# Binding an exposed strand of SixA

A phenylalanine stands out from an exposed strand near the end of SixA, a phosphohistidine phosphatase from Salinicola. The starting design, a 69-residue minibinder, lays its first strand alongside this one and rests a helix on the neighboring surface.

Target sequence: MGWLAVVRHGEAGQGRPDAARQLTRRGEQEALQAGQWLASRPALSGATIWSSPYLRARQTARAIADAVDGDIETVEGVTPDDDVGALVERLTLLDVSRPLILVSHMPLVGLLTGRLTEGASHSGAMFPTAGIALLEADVWAAGCASLRAFVSPS

Starting binder: MKNVEFLFLEKENDDTYSFSFKFNDGSKDSAKLSKEQFKKLYIDFNDLKKKLNSLDSKEDIEKFLASLV

Co-folded model of the target and the binder:
């Protein structure tokens, strides 16, 4: 049984280039709260943390890593406009026994969650900033996951 | 000023669905959901979060949840 936490980055401010936009103060608080919630989940003990290379995602992942005492890996293919199908193909190759926390962006986090839980090709749920979908599955493939929790800092 | 700090939608191990909320004073409460209420809240979460965050009591939250189905 495998565990995947799909996390949208915290609230980010304006700026250029888009990839360099930083968390706001509220976004930093949201990321801290997300990290605390994730750290309280025994199912995520020992999780690998994947982050988009965009600064707002890396800042969110840093807060999570500090809370779960984990290491971050910056990965390609998880930016806002990346293809959900390609991401699912990569996830299918992972060892499901190792939990994964993925810090990424709308719309990709919504599409991924919907694809894995419902097999959907349509838009998934609208994640709040620093929102978390906790998924459980035997394999990371379309329609194979159960949505165990959906969490928002307020 | 919001009274709720965290909102949780959860699927329990026996197919029981719940909505949990943690208040700013540290207290926590929950409401049982039907599967249809859970799906509605999940799909429309961002839109419904604004309404849920404006409610001051568990009773008002339960009334709102009942209106979804």
């Amino acid at each position: 049984m495998g565990w995947l936490a799909v996390v949208r980055h915290g609230e980010a401010g304006q700026g250029r280039p888009d990839a360099a936009r930083q968390l706001t103060r509220r976004g930093e608080q949201e990321a801290l709260q997300a990290g605390q919630w994730l750290a309280s989940r025994p199912a995520l003990s020992g999780a690998t943390i994947w982050s988009s290379p965009y600064l707002r995602a890396r800042q969110t992942a840093r807060a999570i890593a500090d809370a779960v005492d984990g290491d971050i890996e910056t990965v390609e293919g998880v930016t806002p406009d990346d293809d959900v199908g390609a991401l699912v193909e990569r996830l299918t190759l992972l060892d499901v026994s190792r939990p994964l926390i993925l810090v990424s962006h709308m719309p990709l986090v919504g599409l991924l969650t919907g694809r894995l839980t419902e097999g959907a090709s349509h838009s998934g749920a609208m994640f709040p900033t620093a929102g978390i979908a906790l998924l459980e599955a035997d394999v990371w493939a379309a329609g194979c996951a159960s949505l165990r929790a959906f969490v928002s800092p307020s | 000023m919001k009274n709720v700090e965290f909102l949780f939608l959860e699927k329990e191990n026996d197919d029981t669905y719940s909505f949990s909320f943690k208040f700013n004073d540290g207290s926590k409460d929950s409401a049982k959901l039907s599967k249809e209420q859970f799906k509605k809240l999940y799909i429309d979460f961002n839109d419904l979060k604004k309404k849920l965050n404006s409610l001051d009591s568990k009773e008002d939250i339960e009334k709102f949840l009942a209106s979804l189905v």

All structures and binding effects here are computed, not measured. Each step mutates the parent, meaning the best design so far. Mutated residues belong to the binder, and the residues they touch belong to the target.

## Lys2 to Thr, Leu9 to Val, Glu10 to Trp, Tyr42 to His

Lys2 makes no lasting contact and Glu10 only grazes SixA. Leu9 pairs with and packs against Phe150, while Tyr42 covers Thr113, Ala125, Leu147 and Phe150. Do these mutations strengthen binding?

No, predicted binding gets much weaker, and the parent stays. The variant cannot be placed reliably. Two residues around Phe150 shrink together, which may matter, but no single mutation can be blamed.

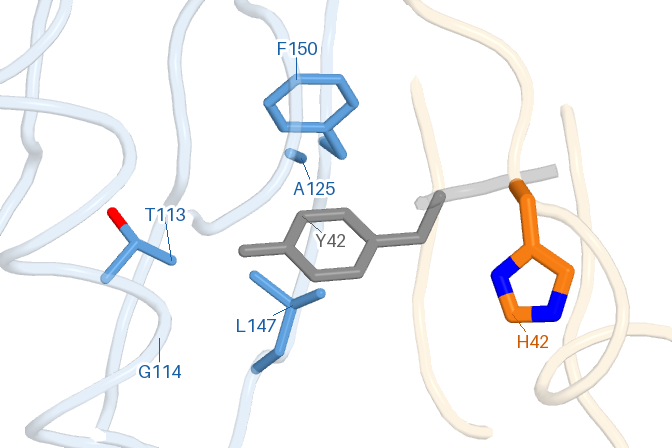
Tyr42 to His, overlaid on the parent's pose near Ala125, Leu147 and Phe150, with the old side chain gray, the new orange and the target blue. Throughout, dashed lines are the polar contacts of just the one model drawn; the text goes by what most predictions agree on, which may be fewer bonds.

## Leu9 to Met, Asn13 to Trp

Leu9 lies against Phe150, and Asn13 has no regular partner. What does this pair do to affinity?

It lowers predicted affinity sharply, leaving no trustworthy pose. Flexible methionine may fit Phe150 less snugly, or the bulky tryptophan may disturb the strand.

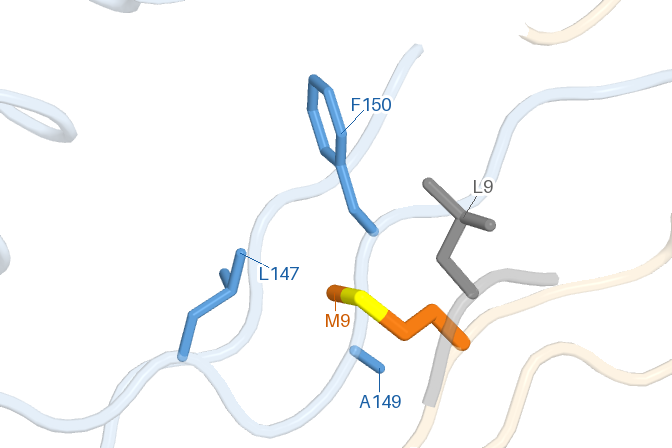
Leu9 to Met beside Leu147, Ala149 and Phe150.

## Glu5 to Asn, Leu7 to Gln, Lys11 to Asn, Tyr42 to Asn

Glu5, Leu7 and Lys11 pair through their backbones with Ser154, Ser152 and Arg148, while Tyr42 covers a largely nonpolar patch. Is this set beneficial, detrimental or neutral?

Strongly detrimental, by prediction, with no dependable complex. Asparagine favors strands poorly and offers little nonpolar surface, so both pairing and packing may suffer.

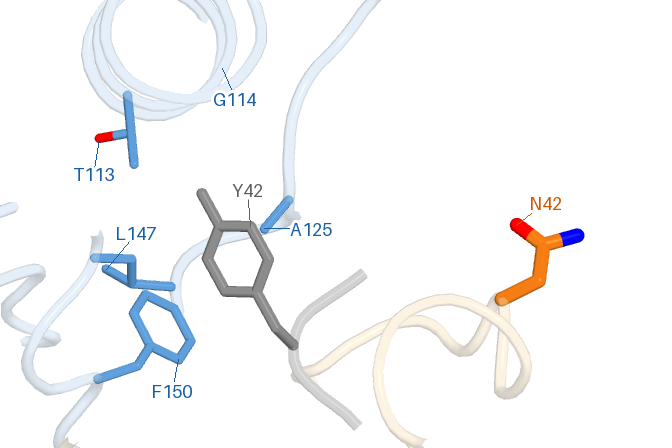
Tyr42 to Asn on the parent's pose, near Ala125, Leu147 and Phe150.

## Lys11 to Asp

Lys11 hydrogen-bonds to Ser146 and to the backbone of Arg148. Would aspartate hurt how the binder sticks?

Yes, it is predicted to hurt badly, and this mutation alone leaves the pose uncertain. Aspartate is short, oppositely charged and a poor strand former, so it probably cannot anchor this end of the pairing as lysine does.

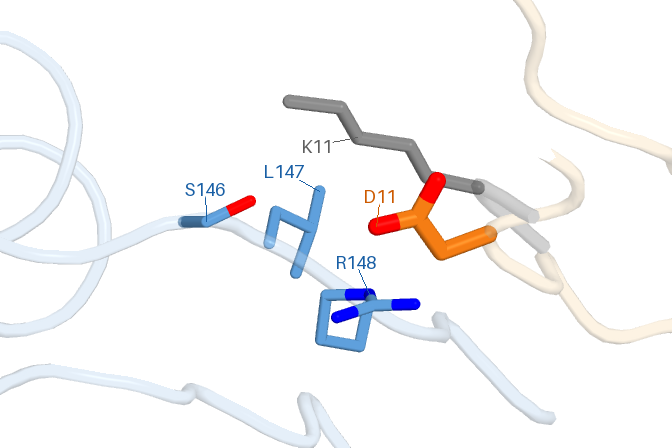
Lys11 to Asp on the parent's pose, beside Ser146, Leu147 and Arg148.

## Asn13 to Asp, Tyr42 to Glu

Asn13 sits clear of SixA, whereas Tyr42 packs against Ala125, Leu147 and Phe150. Does this pair make a weaker binder?

Yes, predicted binding is weaker, with no convincing placement. Putting a charge on that nonpolar patch is the likelier cost, though it is not tested alone.

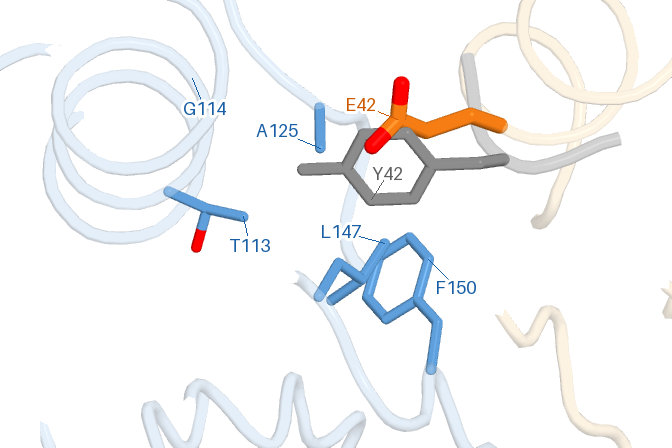
Tyr42 to Glu near Thr113, Ala125, Leu147 and Phe150.

## Glu5 to Lys, Phe6 to Leu

Glu5 pairs with the backbone of Ser154, and Phe6 touches Gln33 and Pro153. Do these mutations strengthen binding?

Yes, predicted binding is much stronger, and this becomes the parent. Lys5 keeps the pairing, lies along Gln33 and hydrogen-bonds to Gln36. Leu6 adds Trp37 to the old contacts. Lysine's reach and leucine's compact shape both plausibly suit the target's helix, so neither gets sole credit.

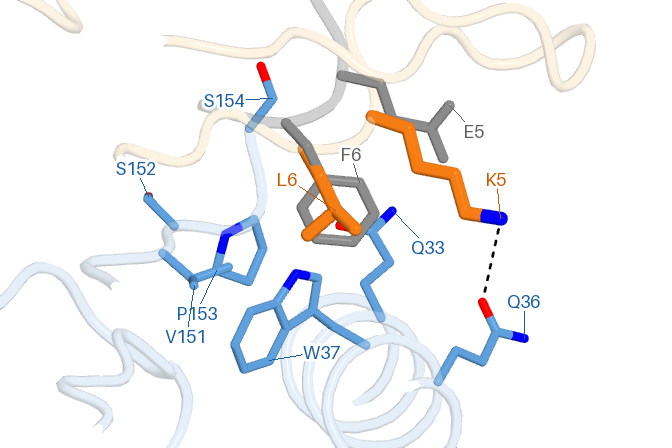
Glu5 to Lys and Phe6 to Leu near Gln33, Gln36, Trp37 and Pro153.

## Glu10 to Gln, Phe45 to Tyr

In this parent, Glu10 forms a salt bridge with Arg41, and Phe45 nestles against Pro128, Phe150 and Ser152. What happens to affinity?

Predicted affinity falls steeply, and no reliable pose emerges. Glutamine lacks the charge for a salt bridge, and tyrosine may push a hydroxyl into a tight space. Either could be responsible.

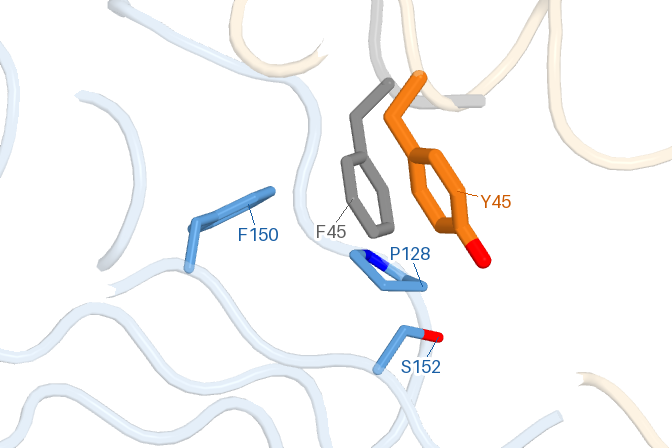
Phe45 to Tyr on the parent's pose, against Pro128, Phe150 and Ser152.

## Leu6 to Tyr, Leu7 to Ile

Leu6 fits among Gln33, Trp37 and Pro153, while Leu7 pairs with Ser152. Is the pair beneficial, detrimental or neutral?

It is predicted to be very detrimental, and the binder's position becomes unclear. Isoleucine generally suits strands, so crowding by the larger tyrosine seems more likely.

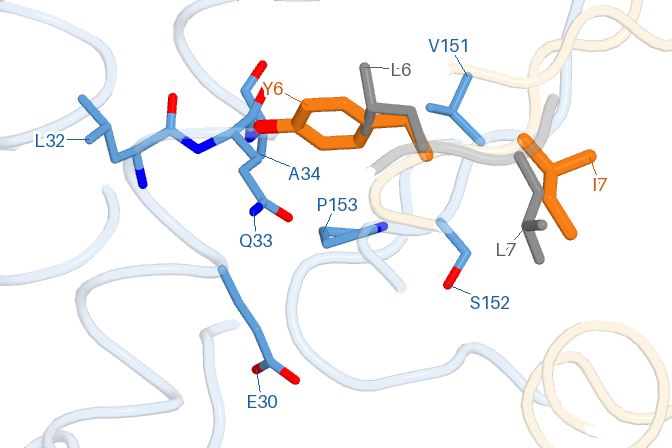
Leu6 to Tyr and Leu7 to Ile on the parent's pose, near Gln33, Ser152 and Pro153.

## Leu6 to Val, Leu9 to Met, Glu12 to Lys, Tyr42 to Glu

Leu6 touches Gln33, Trp37 and Pro153, Leu9 and Tyr42 share Phe150, and Glu12 makes a backbone hydrogen bond with Arg148. Would these mutations hurt?

Yes, the predicted harm is large, with no credible complex. Met9 and Glu42 both recur from earlier losing variants, and valine may be too short at position 6, but the causes cannot be separated.

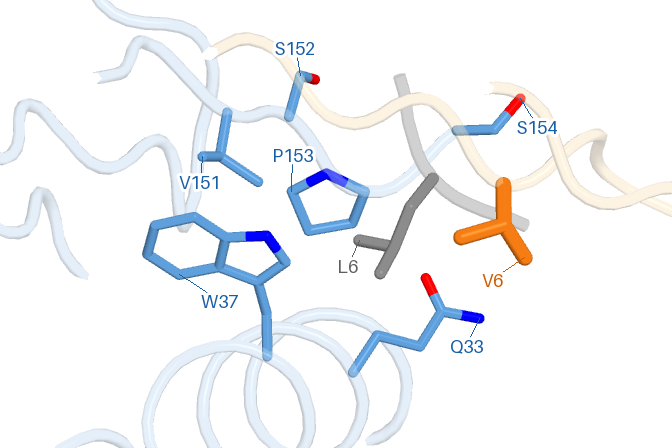
Leu6 to Val on the parent's pose, near Gln33, Trp37 and Pro153.

## Val4 to Leu, Phe8 to Ile

Val4, in the opening loop, packs against and hydrogen-bonds to Ser154. Phe8 rests on Val151. Does this pair make a weaker binder?

No, a stronger one is predicted, and it becomes the parent. Leu4 keeps the hydrogen bond, and Ile8 touches Trp37 as well as Val151. A branched, strand-favoring side chain may fit better between those two, although Leu4 could also contribute.

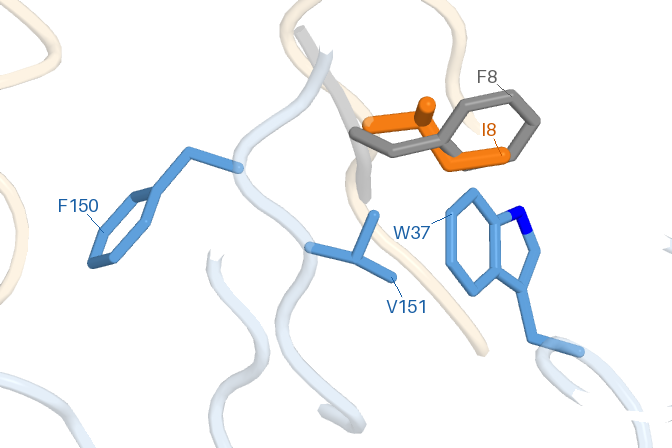
Phe8 to Ile beside Trp37, Phe150 and Val151.

## Leu7 to Val, Thr16 to Glu, Asn46 to Met, Ile61 to Ala

Leu7 pairs with Ser152, and Asn46, on the first helix, touches Pro128. Thr16 and Ile61 make no lasting contact. Does this set strengthen binding?

Yes, binding is predicted to strengthen, and all four carry forward. Val7 retains the pairing, Met46 spans Met126 and Pro128, and Glu16 and Ala61 stay off the interface. Methionine's nonpolar length plausibly suits that target loop, but its share of the gain is unknown.

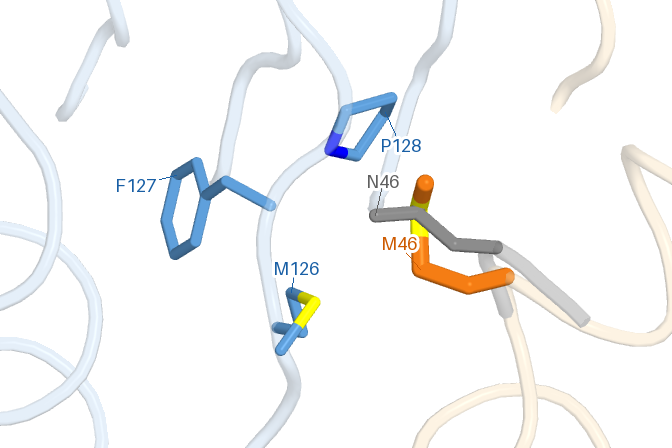
Asn46 to Met beside Met126, Phe127 and Pro128.

## Lys5 to His, Ile43 to Tyr

Lys5 contacts Gln33, Gln36 and Ser154, while Ile43 barely brushes Ala125. What does this pair do to affinity?

It leaves predicted affinity about unchanged, so the parent stays. His5 hydrogen-bonds to Gln33 instead of Gln36. Tyr43 bonds to Glu118 and covers Gly124 and Ala125. These added contacts bring no clear net benefit.

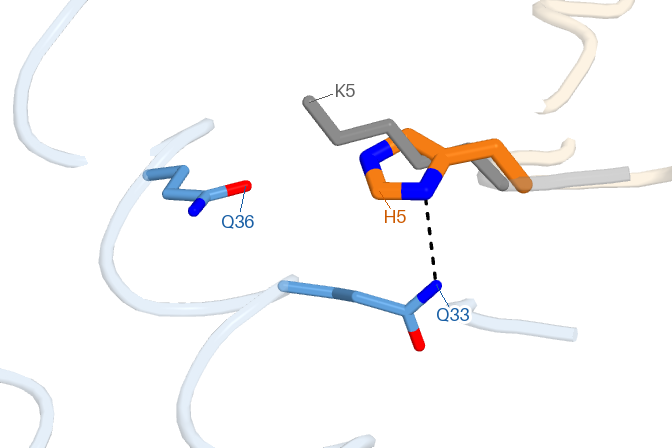
Lys5 to His beside Gln33 and Gln36.

## Lys11 to Phe, Tyr42 to His

Lys11 bonds to Ser146 and Arg148. Tyr42 covers Ala125, Leu147 and Phe150 and bonds to the Ala125 backbone. Is the pair beneficial, detrimental or neutral?

The prediction is strongly detrimental. Phe11 keeps backbone pairing and packs along Leu147, Arg148 and Ala149, but loses the Ser146 bond, while His42 hardly reaches Ala125. The new packing apparently cannot offset these losses.

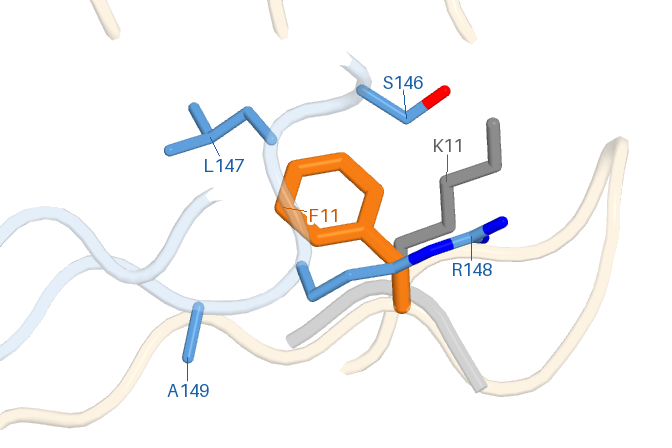
Lys11 to Phe beside Ser146, Leu147, Arg148 and Ala149.

## Val7 to Ile, Tyr42 to His

Val7 pairs with Ser152, and Tyr42 again starts against Ala125, Leu147 and Phe150. Would these mutations hurt?

No, they likely have no real effect, and the parent is kept. Ile7 preserves the pairing, and here His42 packs against all three residues, though without the hydrogen bond. Another ring can apparently serve, which points to Phe11 as the main problem in the previous step.

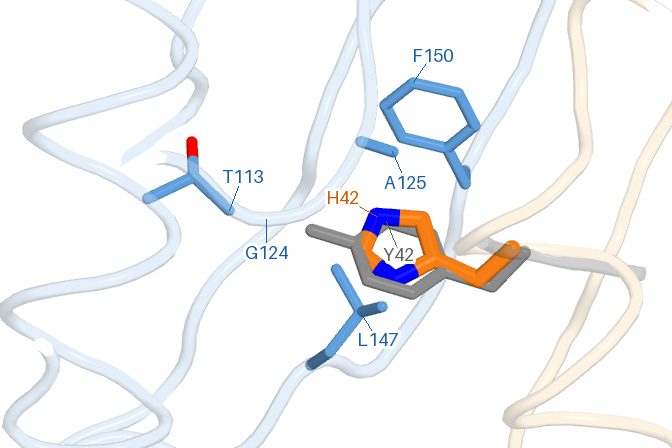
Tyr42 to His near Ala125, Leu147 and Phe150.

## Leu9 to Gly, Met46 to Phe

Leu9 packs against Phe150, and Met46 against Met126 and Pro128. Does this pair make a weaker binder?

Yes, a far weaker one by prediction. Phe46 keeps both contacts and adds a backbone bond to Met126. Gly9 still pairs with Phe150 but has no side chain to cover it. Binder residues Phe38 and Leu41 now touch that ring, yet the missing leucine and a floppier strand probably cost more.

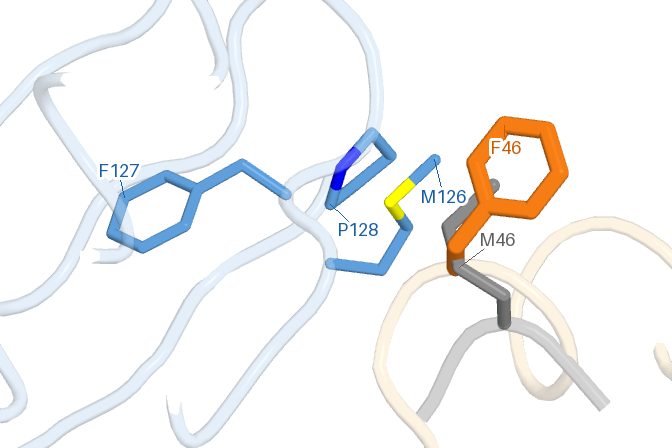
Met46 to Phe beside Met126, Phe127 and Pro128.

## Leu9 to Asn, Lys49 to Met

Leu9 covers Phe150. Lys49 touches Pro128 and hydrogen-bonds to Ser152 and the Pro153 backbone, though it lies near positively charged Arg26. Do these mutations strengthen binding?

No, predicted binding gets much weaker, and the pose is unresolved. Any relief from charge repulsion is presumably outweighed by losing lysine's hydrogen bonds, placing a polar group against Phe150, or both.

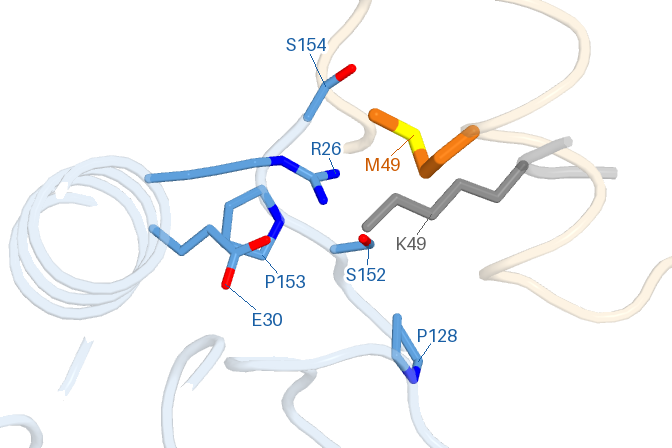
Lys49 to Met on the parent's pose, near Arg26, Pro128, Ser152 and Pro153.

## Leu4 to Phe

Leu4 now simply packs against Ser154, where the target sequence ends. What does phenylalanine do to affinity?

It raises predicted affinity, giving a new parent. Phe4 packs against Ser154 and makes a backbone hydrogen bond with it, and binder Lys2 joins the contact, although Lys5 lets go of Gln36. The broad ring may help settle the loop over the target's end.

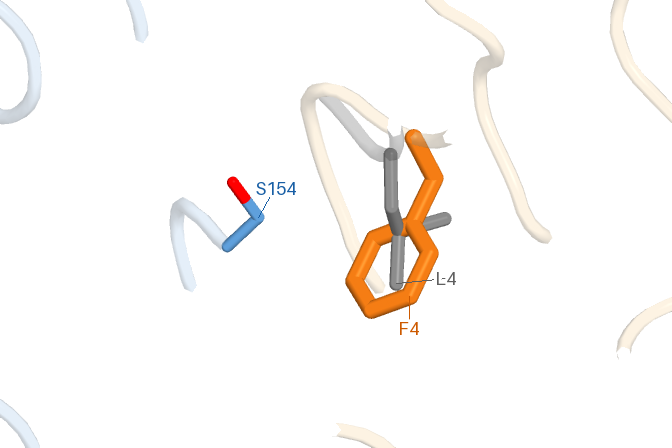
Leu4 to Phe beside Ser154.

## Asn53 to Glu, Asp56 to Glu

Asn53, on the first helix, and Asp56, in the following loop, have no steady partners on SixA. Is the pair beneficial, detrimental or neutral?

Roughly neutral, by prediction, so the parent remains. Neither glutamate engages the target, which probably explains the small effect.

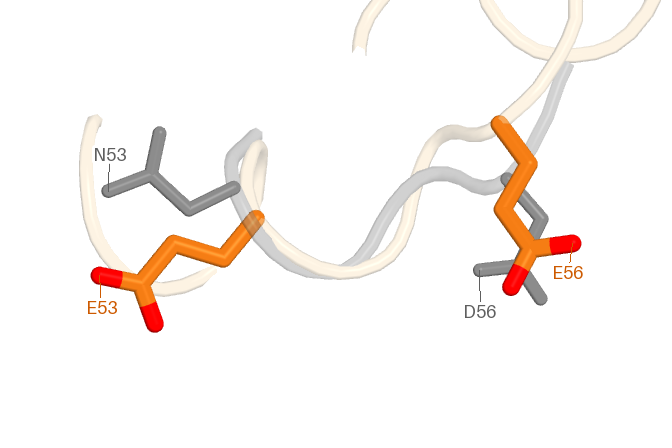
Asn53 to Glu and Asp56 to Glu, with no target residue close enough to draw.

## Lys5 to Glu, Leu6 to Ile, Leu9 to Phe, Tyr42 to Phe

Lys5 and Leu6 both touch Gln33, with Leu6 also reaching Trp37 and Pro153. Leu9 and Tyr42 share Phe150. Would these mutations hurt?

Yes, they are predicted to hurt considerably. Glu5 still meets Gln33 and both phenylalanines keep the old packing, but Ile6 trades Gln33 and Pro153 for Val151. Binder Lys11 and Glu12 each lose a backbone bond to Arg148, and Met46 leaves Met126. The altered shapes may shift the whole strand.

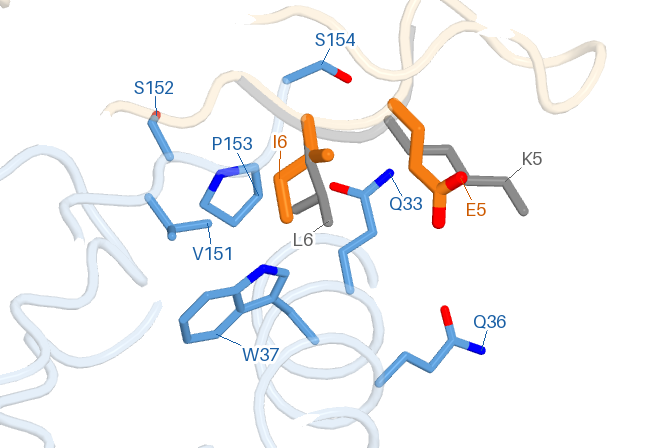
Lys5 to Glu and Leu6 to Ile near Gln33, Trp37, Val151 and Pro153.

## What SixA asks of a binder

The best design is the one made by Leu4 to Phe. It has a confidently modelled interface and is predicted to bind far better than the start. It carries Phe4, Lys5, Leu6, Val7, Ile8, Glu16, Met46 and Ala61.

Final binder: MKNFKLVILEKENDDEYSFSFKFNDGSKDSAKLSKEQFKKLYIDFMDLKKKLNSLDSKEDAEKFLASLV

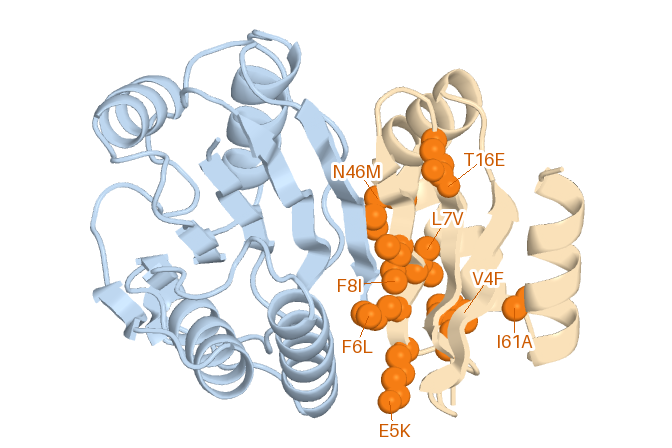
The final complex, with the target pale blue, the binder pale orange and side chains changed from the start as orange spheres.

The predictions favor a binder strand whose positions 5, 7, 9 and 11 pair with target Ser154, Ser152, Phe150 and Arg148. They favor phenylalanine at 4 against Ser154, lysine at 5 along Gln33, and compact nonpolar side chains near Trp37, with leucine at 6 and isoleucine at 8. Leu9 covers Phe150, Glu10 meets Arg41, and Lys11 reaches Ser146.

On the binder's helix, they favor Phe38 against Leu147, a ring at 42 over Ala125, Leu147 and Phe150, Phe45 and Met46 around Pro128, and Lys49 bonding to Ser152 and Pro153.

The clearest thing to avoid is aspartate at 11. Every variant that replaces Leu9, Lys11 or the acquired Leu6, or puts asparagine or glutamate at 42, is also predicted to bind worse, though nearly all carry other mutations that may share the blame.